Our target is the RlpA-like protein double-psi beta-barrel domain-containing protein from Hymenoscyphus.

Here is its sequence: MQFPECILATLALSLPLASAFSGKATFYEPNGLGSCGQQLTADSGTVALSRSHDGNCGRTVRVNLNGRSVTAKVADACSGCVSDGIDLTKSKFLELGGNTGTASLSVSWDFV

And here is our starting nanobody, numbered sequentially like the target: EVQLVESGGGLVQPGGSLRLSCVGSGRISGFYIIGWYRQAPGQEPEFLARINGFDDTKYADSVKGRFTISRDLAKSTVYLQMDYLKPEDTAVYYCNAFNWAYGENAWGQGTQVTVSS

A model of the two together, with the target as the first chain:
Amino acid sequence: MQFPECILATLALSLPLASAFSGKATFYEPNGLGSCGQQLTADSGTVALSRSHDGNCGRTVRVNLNGRSVTAKVADACSGCVSDGIDLTKSKFLELGGNTGTASLSVSWDFV
Amino acid sequence: EVQLVESGGGLVQPGGSLRLSCVGSGRISGFYIIGWYRQAPGQEPEFLARINGFDDTKYADSVKGRFTISRDLAKSTVYLQMDYLKPEDTAVYYCNAFNWAYGENAWGQGTQVTVSS
Repeated sequence: MQFPECILATLALSLPLASAFSGKATFYEPNGLGSCGQQLTADSGTVALSRSHDGNCGRTVRVNLNGRSVTAKVADACSGCVSDGIDLTKSKFLELGGNTGTASLSVSWDFV
Repeated sequence: EVQLVESGGGLVQPGGSLRLSCVGSGRISGFYIIGWYRQAPGQEPEFLARINGFDDTKYADSVKGRFTISRDLAKSTVYLQMDYLKPEDTAVYYCNAFNWAYGENAWGQGTQVTVSS
């Protein structure tokens, strides 16, 4: 008689609580070489970060607003961004729920 | 503005190796494109290698297979490993850090490499 397989996974670590950055998300339409060294367009699906988030080329961020979530690859520097502000390529800004008349969105985001 | 300092140059015999270092006085970040160039007396500067924030590299044909660029972001340092050195590699070697979003195009002072028996 084999014992039932009733081992609870009580030791599965919960995912850490989202420790998101908070900031303004703007959009831009790159057309040329980004600061991480790849050619970018408004449809590249990328994000530019401020100098305070330097060293993160190629990492993915998740950006959240009002139940919507998008991901974007870090591929550029944003010289005009304040601290945790981000500059999304236009395609990602629209995907998050912005439009071309929206100056900025108040978002949360983190590296994934 | 970032300041760059090259080191690791010197006298080496043909077939030998050297490793050059380029250290930023502030932090040279992943948002910089870092390159190595050299200039022999009376010659135009020659591009050798570059590395971008994704660690993508590019090499001039003259050094491909012999020279390797790499970076250590934690140490704010970029390296040029030079193997199978030839007398034709004798030059002053310069590093360059470029970021157009910051408006920076910085050069180091150079380090002399001499390949001679």

Every structure and every effect on binding we discuss is a computer prediction, not a measurement.

## Mutant 1

We begin in the binder's CDR1 with G30→W. This glycine only grazes the target's S35, C36, D54, G55 and C57. The modelled interface deteriorates sharply, with no reliable pose. There is probably too little room for tryptophan, and the starting sequence remains our working design.

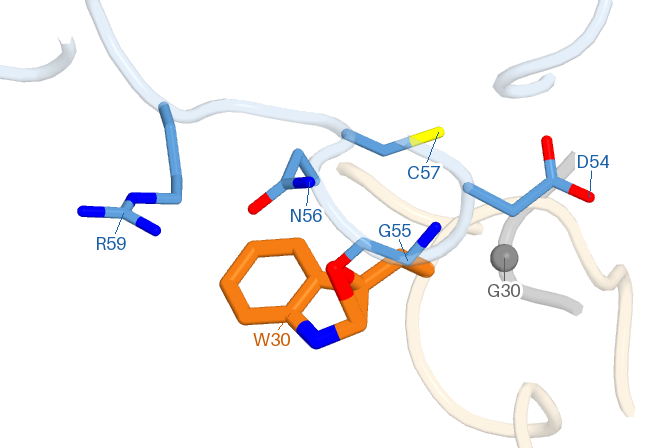
G30→W near target D54, G55 and C57, with the old side chain gray, the new one orange and target residues blue. Only one of the repeated predictions is pictured each time, with dashes for its possible hydrogen bonds; the text follows the consensus of the predictions, so the two can differ.

## Mutant 2

Next comes D56→E in CDR2, where the aspartate hardly reaches target Q38. Predicted binding is improved, so this becomes the working design. The glutamate lies against Q38 and hydrogen-bonds to it, and binder I33 picks up target L33. One extra methylene likely supplies the reach that aspartate lacks.

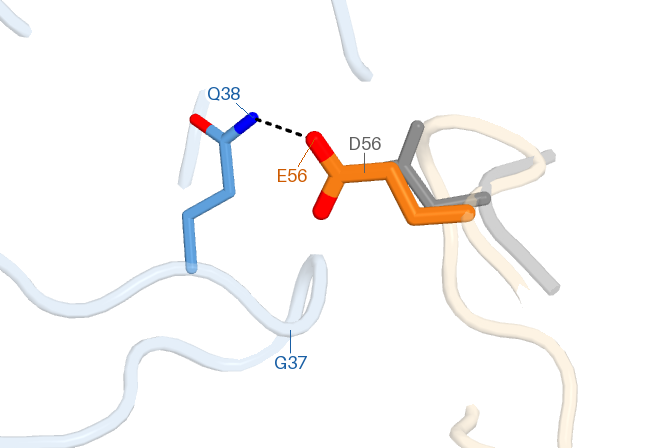
D56→E beside target G37 and Q38.

## Mutant 3

Now take G53→I, N99→Y and A101→E together. In CDR2, G53 shares a backbone hydrogen bond with target C36. In CDR3, N99 skims target S35 and A77, while A101 rests on A77 and bonds through its backbone to S79.

The mutant underperforms badly in silico and cannot be placed with confidence. Added bulk or a new negative charge near target D76 could be responsible, but we cannot separate them.

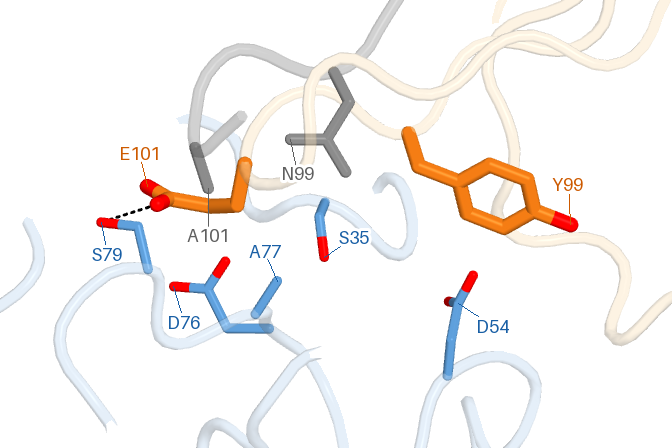
A101→E and N99→Y near target S35, D76, A77 and S79.

## Mutant 4

A101→R replaces that same alanine, the one touching target A77 and S79. It is predicted to strengthen binding, and we keep it. Arginine retains the contact with A77 and forms a salt bridge with target D76, so a long, positive side chain seems to complement this acidic spot.

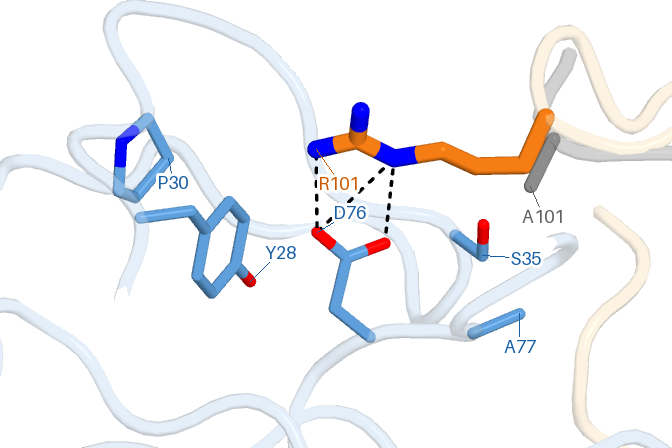
A101→R with target S35, D76 and A77.

## Mutant 5

F31→L and Y102→N change a pair of aromatics. F31, in CDR1, nestles among target C36, L49, D54, C57, V74, D76 and A77; Y102, in CDR3, leans on R51 and A77. Predicted binding is greatly reduced, and no convincing pose emerges. Losing either ring's broad surface might explain it.

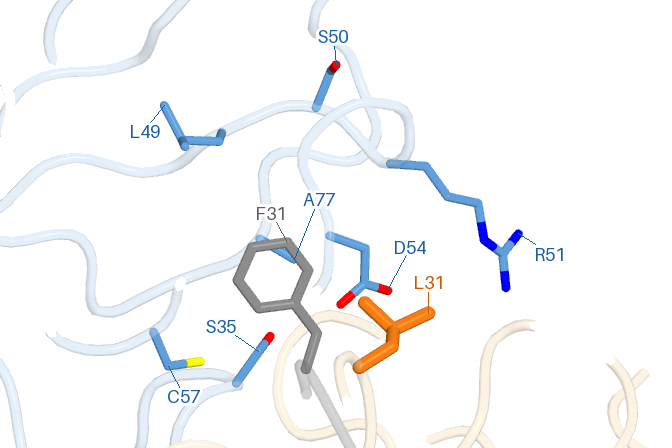
F31→L among target L49, D54, C57 and A77, laid onto the earlier design's pose.

## Mutant 6

Here we pair G30→A with F54→V. The backbone of G30 currently hydrogen-bonds to target D54, and the binder's F54, in CDR2, covers target C36, Q38, C57, G58, K73 and A75. The modelled interface deteriorates severely, leaving the pose uncertain. Valine may cover too little, or alanine may crowd the glycine's position.

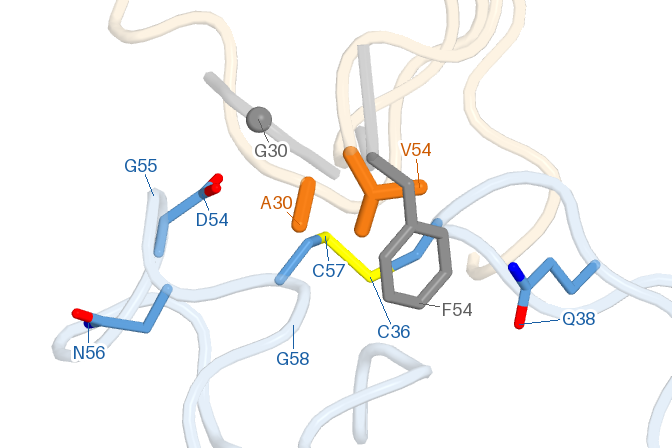
F54→V and G30→A near target C36, Q38, D54 and C57, laid onto the earlier design's pose.

## Mutant 7

F54→Q alone changes the ring spanning target C36, Q38, C57, G58, K73 and A75. This is predicted to weaken binding drastically, again without a dependable pose. A flexible, polar amide is presumably a poor substitute for a flat, nonpolar face here.

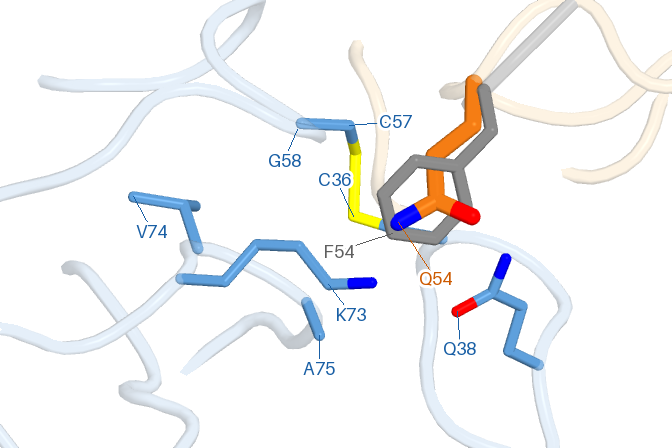
F54→Q near target C36, Q38, C57 and K73, laid onto the earlier design's pose.

## Mutant 8

Consider K58→E, F98→L and W100→F. Neither K58 in CDR2 nor F98 in CDR3 touches the target consistently, while W100 hydrogen-bonds to the backbone of target L33. The combination outperforms the working design in silico and replaces it.

F100 now packs against L33, and positions 58 and 98 still make no lasting contact. Binder R101 settles against target D76, though binder N99 loses a hydrogen bond to target S35. Nonpolar contact may be enough at L33, but no single mutation can take the credit.

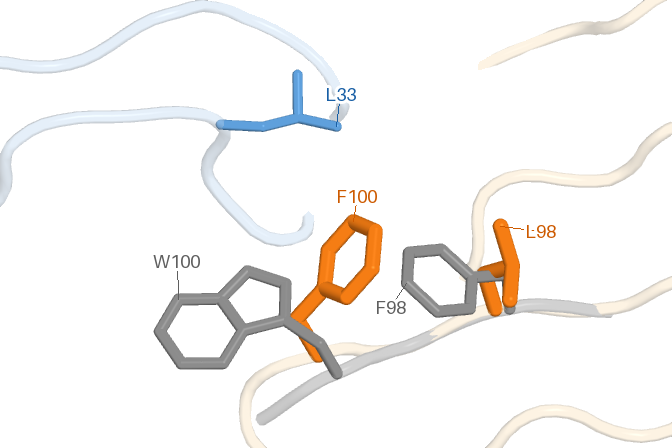
W100→F and F98→L, shown with target L33.

## Mutant 9

Back in CDR1, we have F31→H and I33→Q. F31 occupies its pocket around target C36, L49 and V74, and I33 sits on target G37. Predicted binding falls steeply, and the complex has no trustworthy arrangement. Both replacements are more polar, which may be costly where side chains are buried.

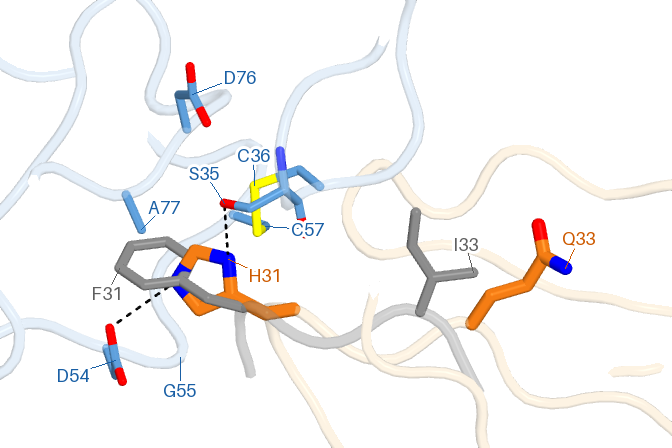
F31→H and I33→Q near target S35, C36, D54 and C57.

## Mutant 10

F31→I and G53→M alter that pocket residue and the glycine bonded to target C36. The mutant underperforms in silico, so we set it aside.

Methionine preserves the backbone bond and touches target C36 and C57. Isoleucine, however, misses target L49, V74 and D76, and binder F54 loses target A75. Incomplete filling of the pocket is a plausible cause, though the methionine may contribute.

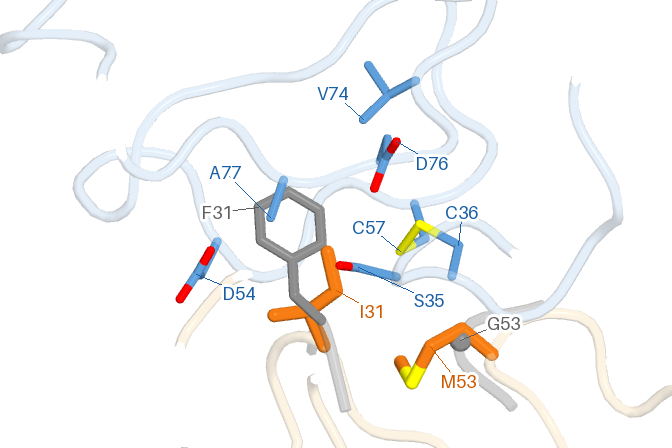
F31→I and G53→M with target C36, C57, V74 and A77.

## Mutant 11

We turn to I34→L and F100→I. The CDR1 residue I34 has no persistent target contact, and F100 lies on target L33. The modelled interface improves, and both mutations go forward.

I100 still meets L33, while binder L34 stays off the interface. Binder N99 regains its bond to target S35, but binder E104 loses a salt bridge to target R51. These exchanges do not clearly explain the gain, although position 100 apparently needs no ring.

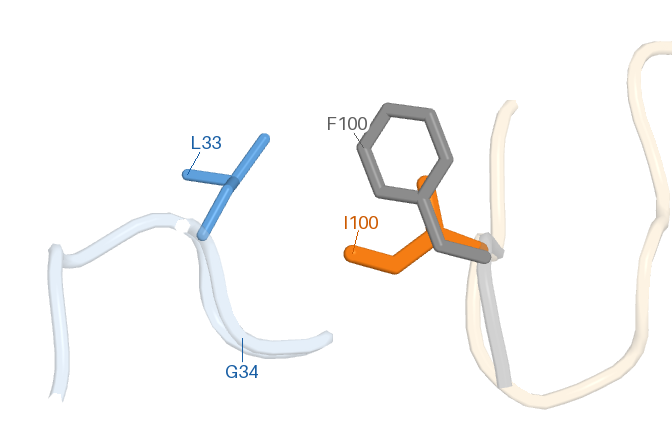
F100→I beside target L33 and G34.

## Mutant 12

This mutant combines G30→M, E56→Y and Y102→E. G30 brushes target G55 and C57, E56 hydrogen-bonds to target Q38, and Y102 rests on target R51 and A77. Predicted binding is much reduced, with no credible pose. Crowding at 30, a lost bond at 56 and a lost ring at 102 are all possible causes.

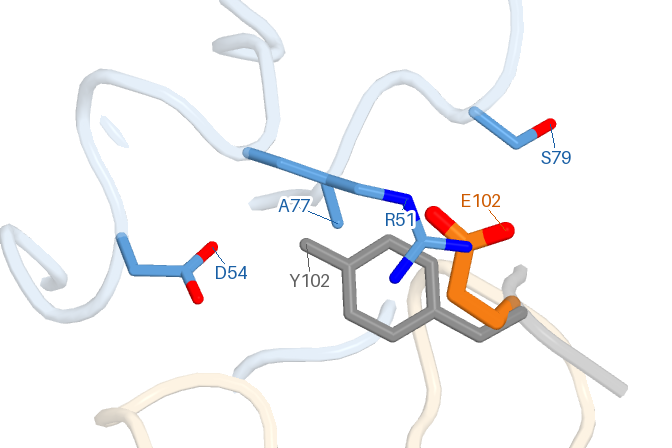
Y102→E near target R51, A77 and S79, laid onto the earlier design's pose.

## Mutant 13

I33→Y changes the binder isoleucine lying across target L33 and G37. The modelled interface deteriorates markedly. Tyrosine keeps L33 but loses G37, and binder F31 exchanges target V74 for S35. Although binder E104 recovers its salt bridge with target R51, the larger residue may be nudging CDR1 out of its seat.

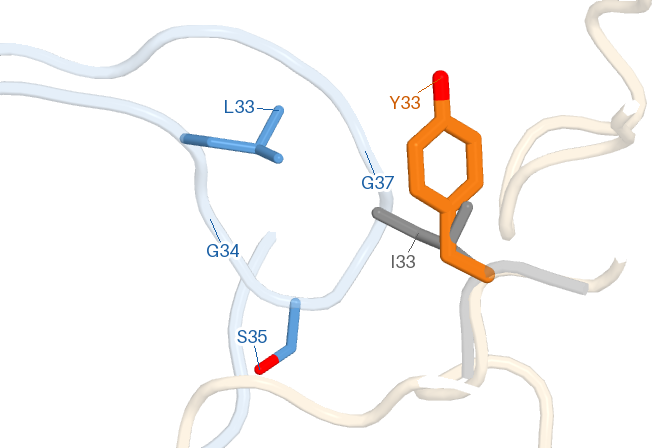
I33→Y with target L33, S35 and G37.

## Mutant 14

Now I33→Q comes with R101→E. I33 touches target L33 and G37; R101 forms the salt bridge with target D76 and also contacts L33, A77 and S79. The pair is predicted to weaken binding substantially.

Glutamine holds only G37, and binder F31 loses target V74. Glutamate touches A77 and hydrogen-bonds to S79, but the salt bridge is gone. Reversing the charge near D76 is a likely factor, though we cannot isolate it.

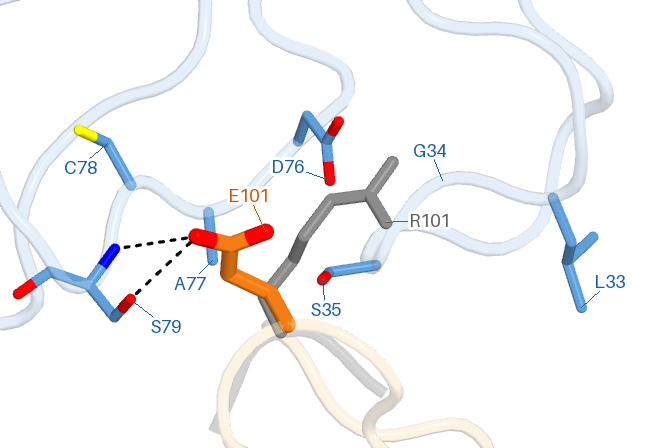
R101→E with target D76, A77 and S79.

## Mutant 15

G53→L puts a side chain on the glycine whose backbone pairs with target C36. It underperforms heavily in silico, and its pose is unresolved. Methionine keeps that backbone bond in mutant 10, so a side chain can fit; branched leucine may be harder to accommodate than a flexible, straight chain.

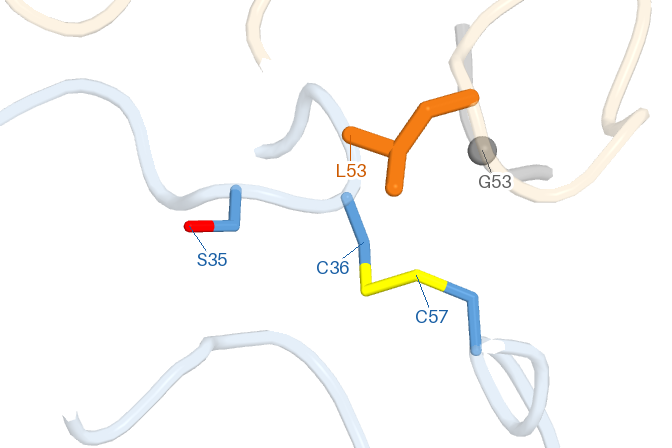
G53→L near target S35, C36 and C57.

## Mutant 16

Y102→E, this time alone, replaces the tyrosine on target R51 and A77. Predicted binding is strongly reduced. Glutamate touches R51 and S79 but leaves A77. Binder R101 swaps its backbone bond from target S79 to S35, and binder N52 loses target C36. The ring probably helps position CDR3 in a way that a negative charge cannot.

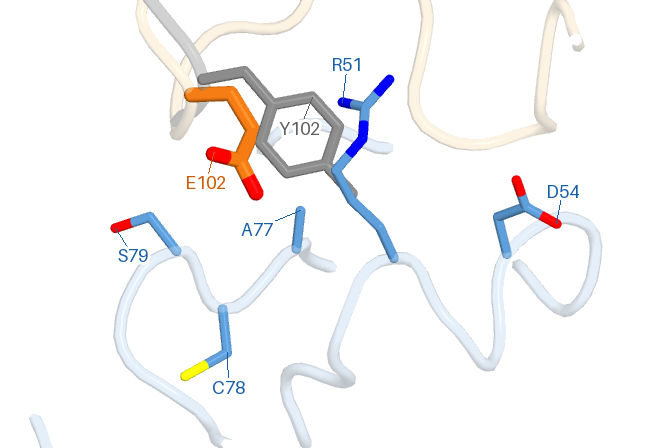
Y102→E beside target R51, A77 and S79.

## Mutant 17

F54→L joins Y102→E, changing the ring over target C36, Q38, C57, G58, K73 and A75 along with the ring on R51 and A77. The modelled interface deteriorates greatly.

Leucine retains only Q38 and C57, and binder N52 and E56 lose their hydrogen bonds to target G37 and Q38. Notice that E102 does form a salt bridge with R51 here, which apparently cannot offset the lost packing. Since Y102→E is damaging alone, leucine's share is uncertain.

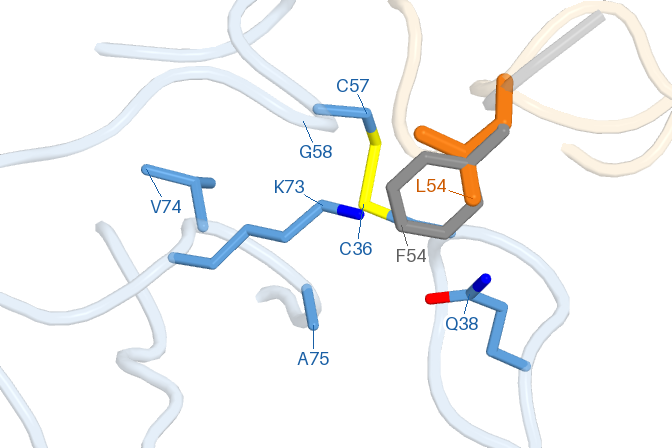
F54→L with target Q38, C57, K73 and A75.

## Mutant 18

Take S29→L and N52→G. In CDR1, S29 contacts target D54; in CDR2, N52 touches target C36 and G37 and hydrogen-bonds to the G37 backbone. Together they are predicted to strengthen binding, giving us a new working design.

Both new residues make only glancing contact. Their neighbours gain instead: binder I28 meets target D54, the backbone of binder G30 bonds to it, and binder F31 reaches target H53. CDR1 may be settling more snugly, through either mutation or both.

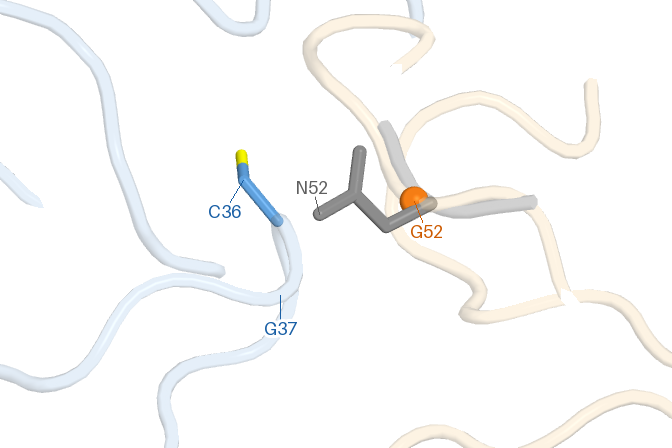
N52→G beside target C36 and G37.

## Mutant 19

L29→K replaces the leucine that just skirts target D54. Predicted binding is reduced by a wide margin. Lysine merely brushes D54 and G55, forming no salt bridge. Binder I28 loses target D54, F31 loses target H53, and R101 loses its bond to target S79. The loops seem to shift, though the contacts do not tell us why.

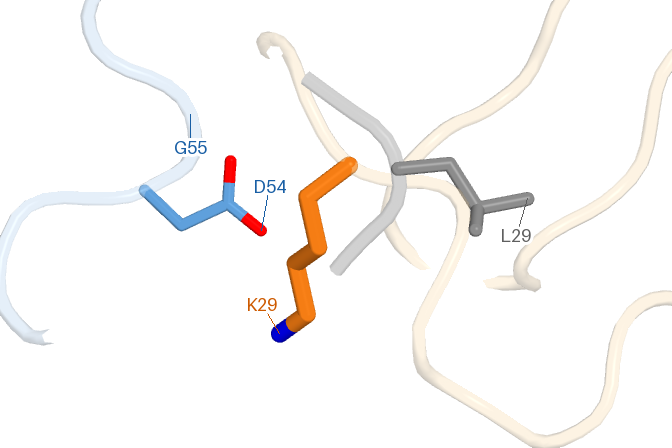
L29→K near target D54 and G55.

## What this target wants

The best design is mutant 18, which far outperforms the start in silico and has a confidently modelled interface. It carries S29→L, I34→L, N52→G, D56→E, K58→E, F98→L, W100→I and A101→R.

Its sequence is: EVQLVESGGGLVQPGGSLRLSCVGSGRILGFYILGWYRQAPGQEPEFLARIGGFDETEYADSVKGRFTISRDLAKSTVYLQMDYLKPEDTAVYYCNALNIRYGENAWGQGTQVTVSS

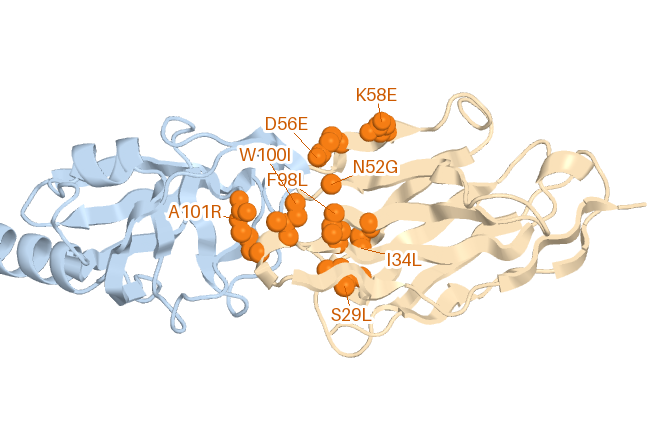
The final complex, with the target pale blue, the binder pale orange and side chains that differ from the start as orange spheres.

The predictions favor a binder built around aromatic anchors: F31 in the pocket lined by target C36, L49, C57 and V74; F54 across target Q38, C57, K73 and A75; and Y102 against target R51 and A77. The evidence is most direct for 54 and 102, since F31 is only ever changed in combination.

Around these anchors, they favor arginine at 101 to pair with target D76, glutamate at 56 to reach target Q38, and isoleucines at 33 and 100 against target L33. Glycine is the preferred choice at 30 and 53, where the binder's backbone bonds to target D54 and C36. Leucine at 29 and glycine at 52 are favored as a pair.

They disfavor smaller or more polar replacements for the anchors, bulky residues at 30 and 53, and tyrosine at 33. They also disfavor glutamate at 102 and lysine at 29, despite the opposite charges nearby. On this target, an added charge is predicted to help when it reaches its partner and leaves the surrounding packing intact.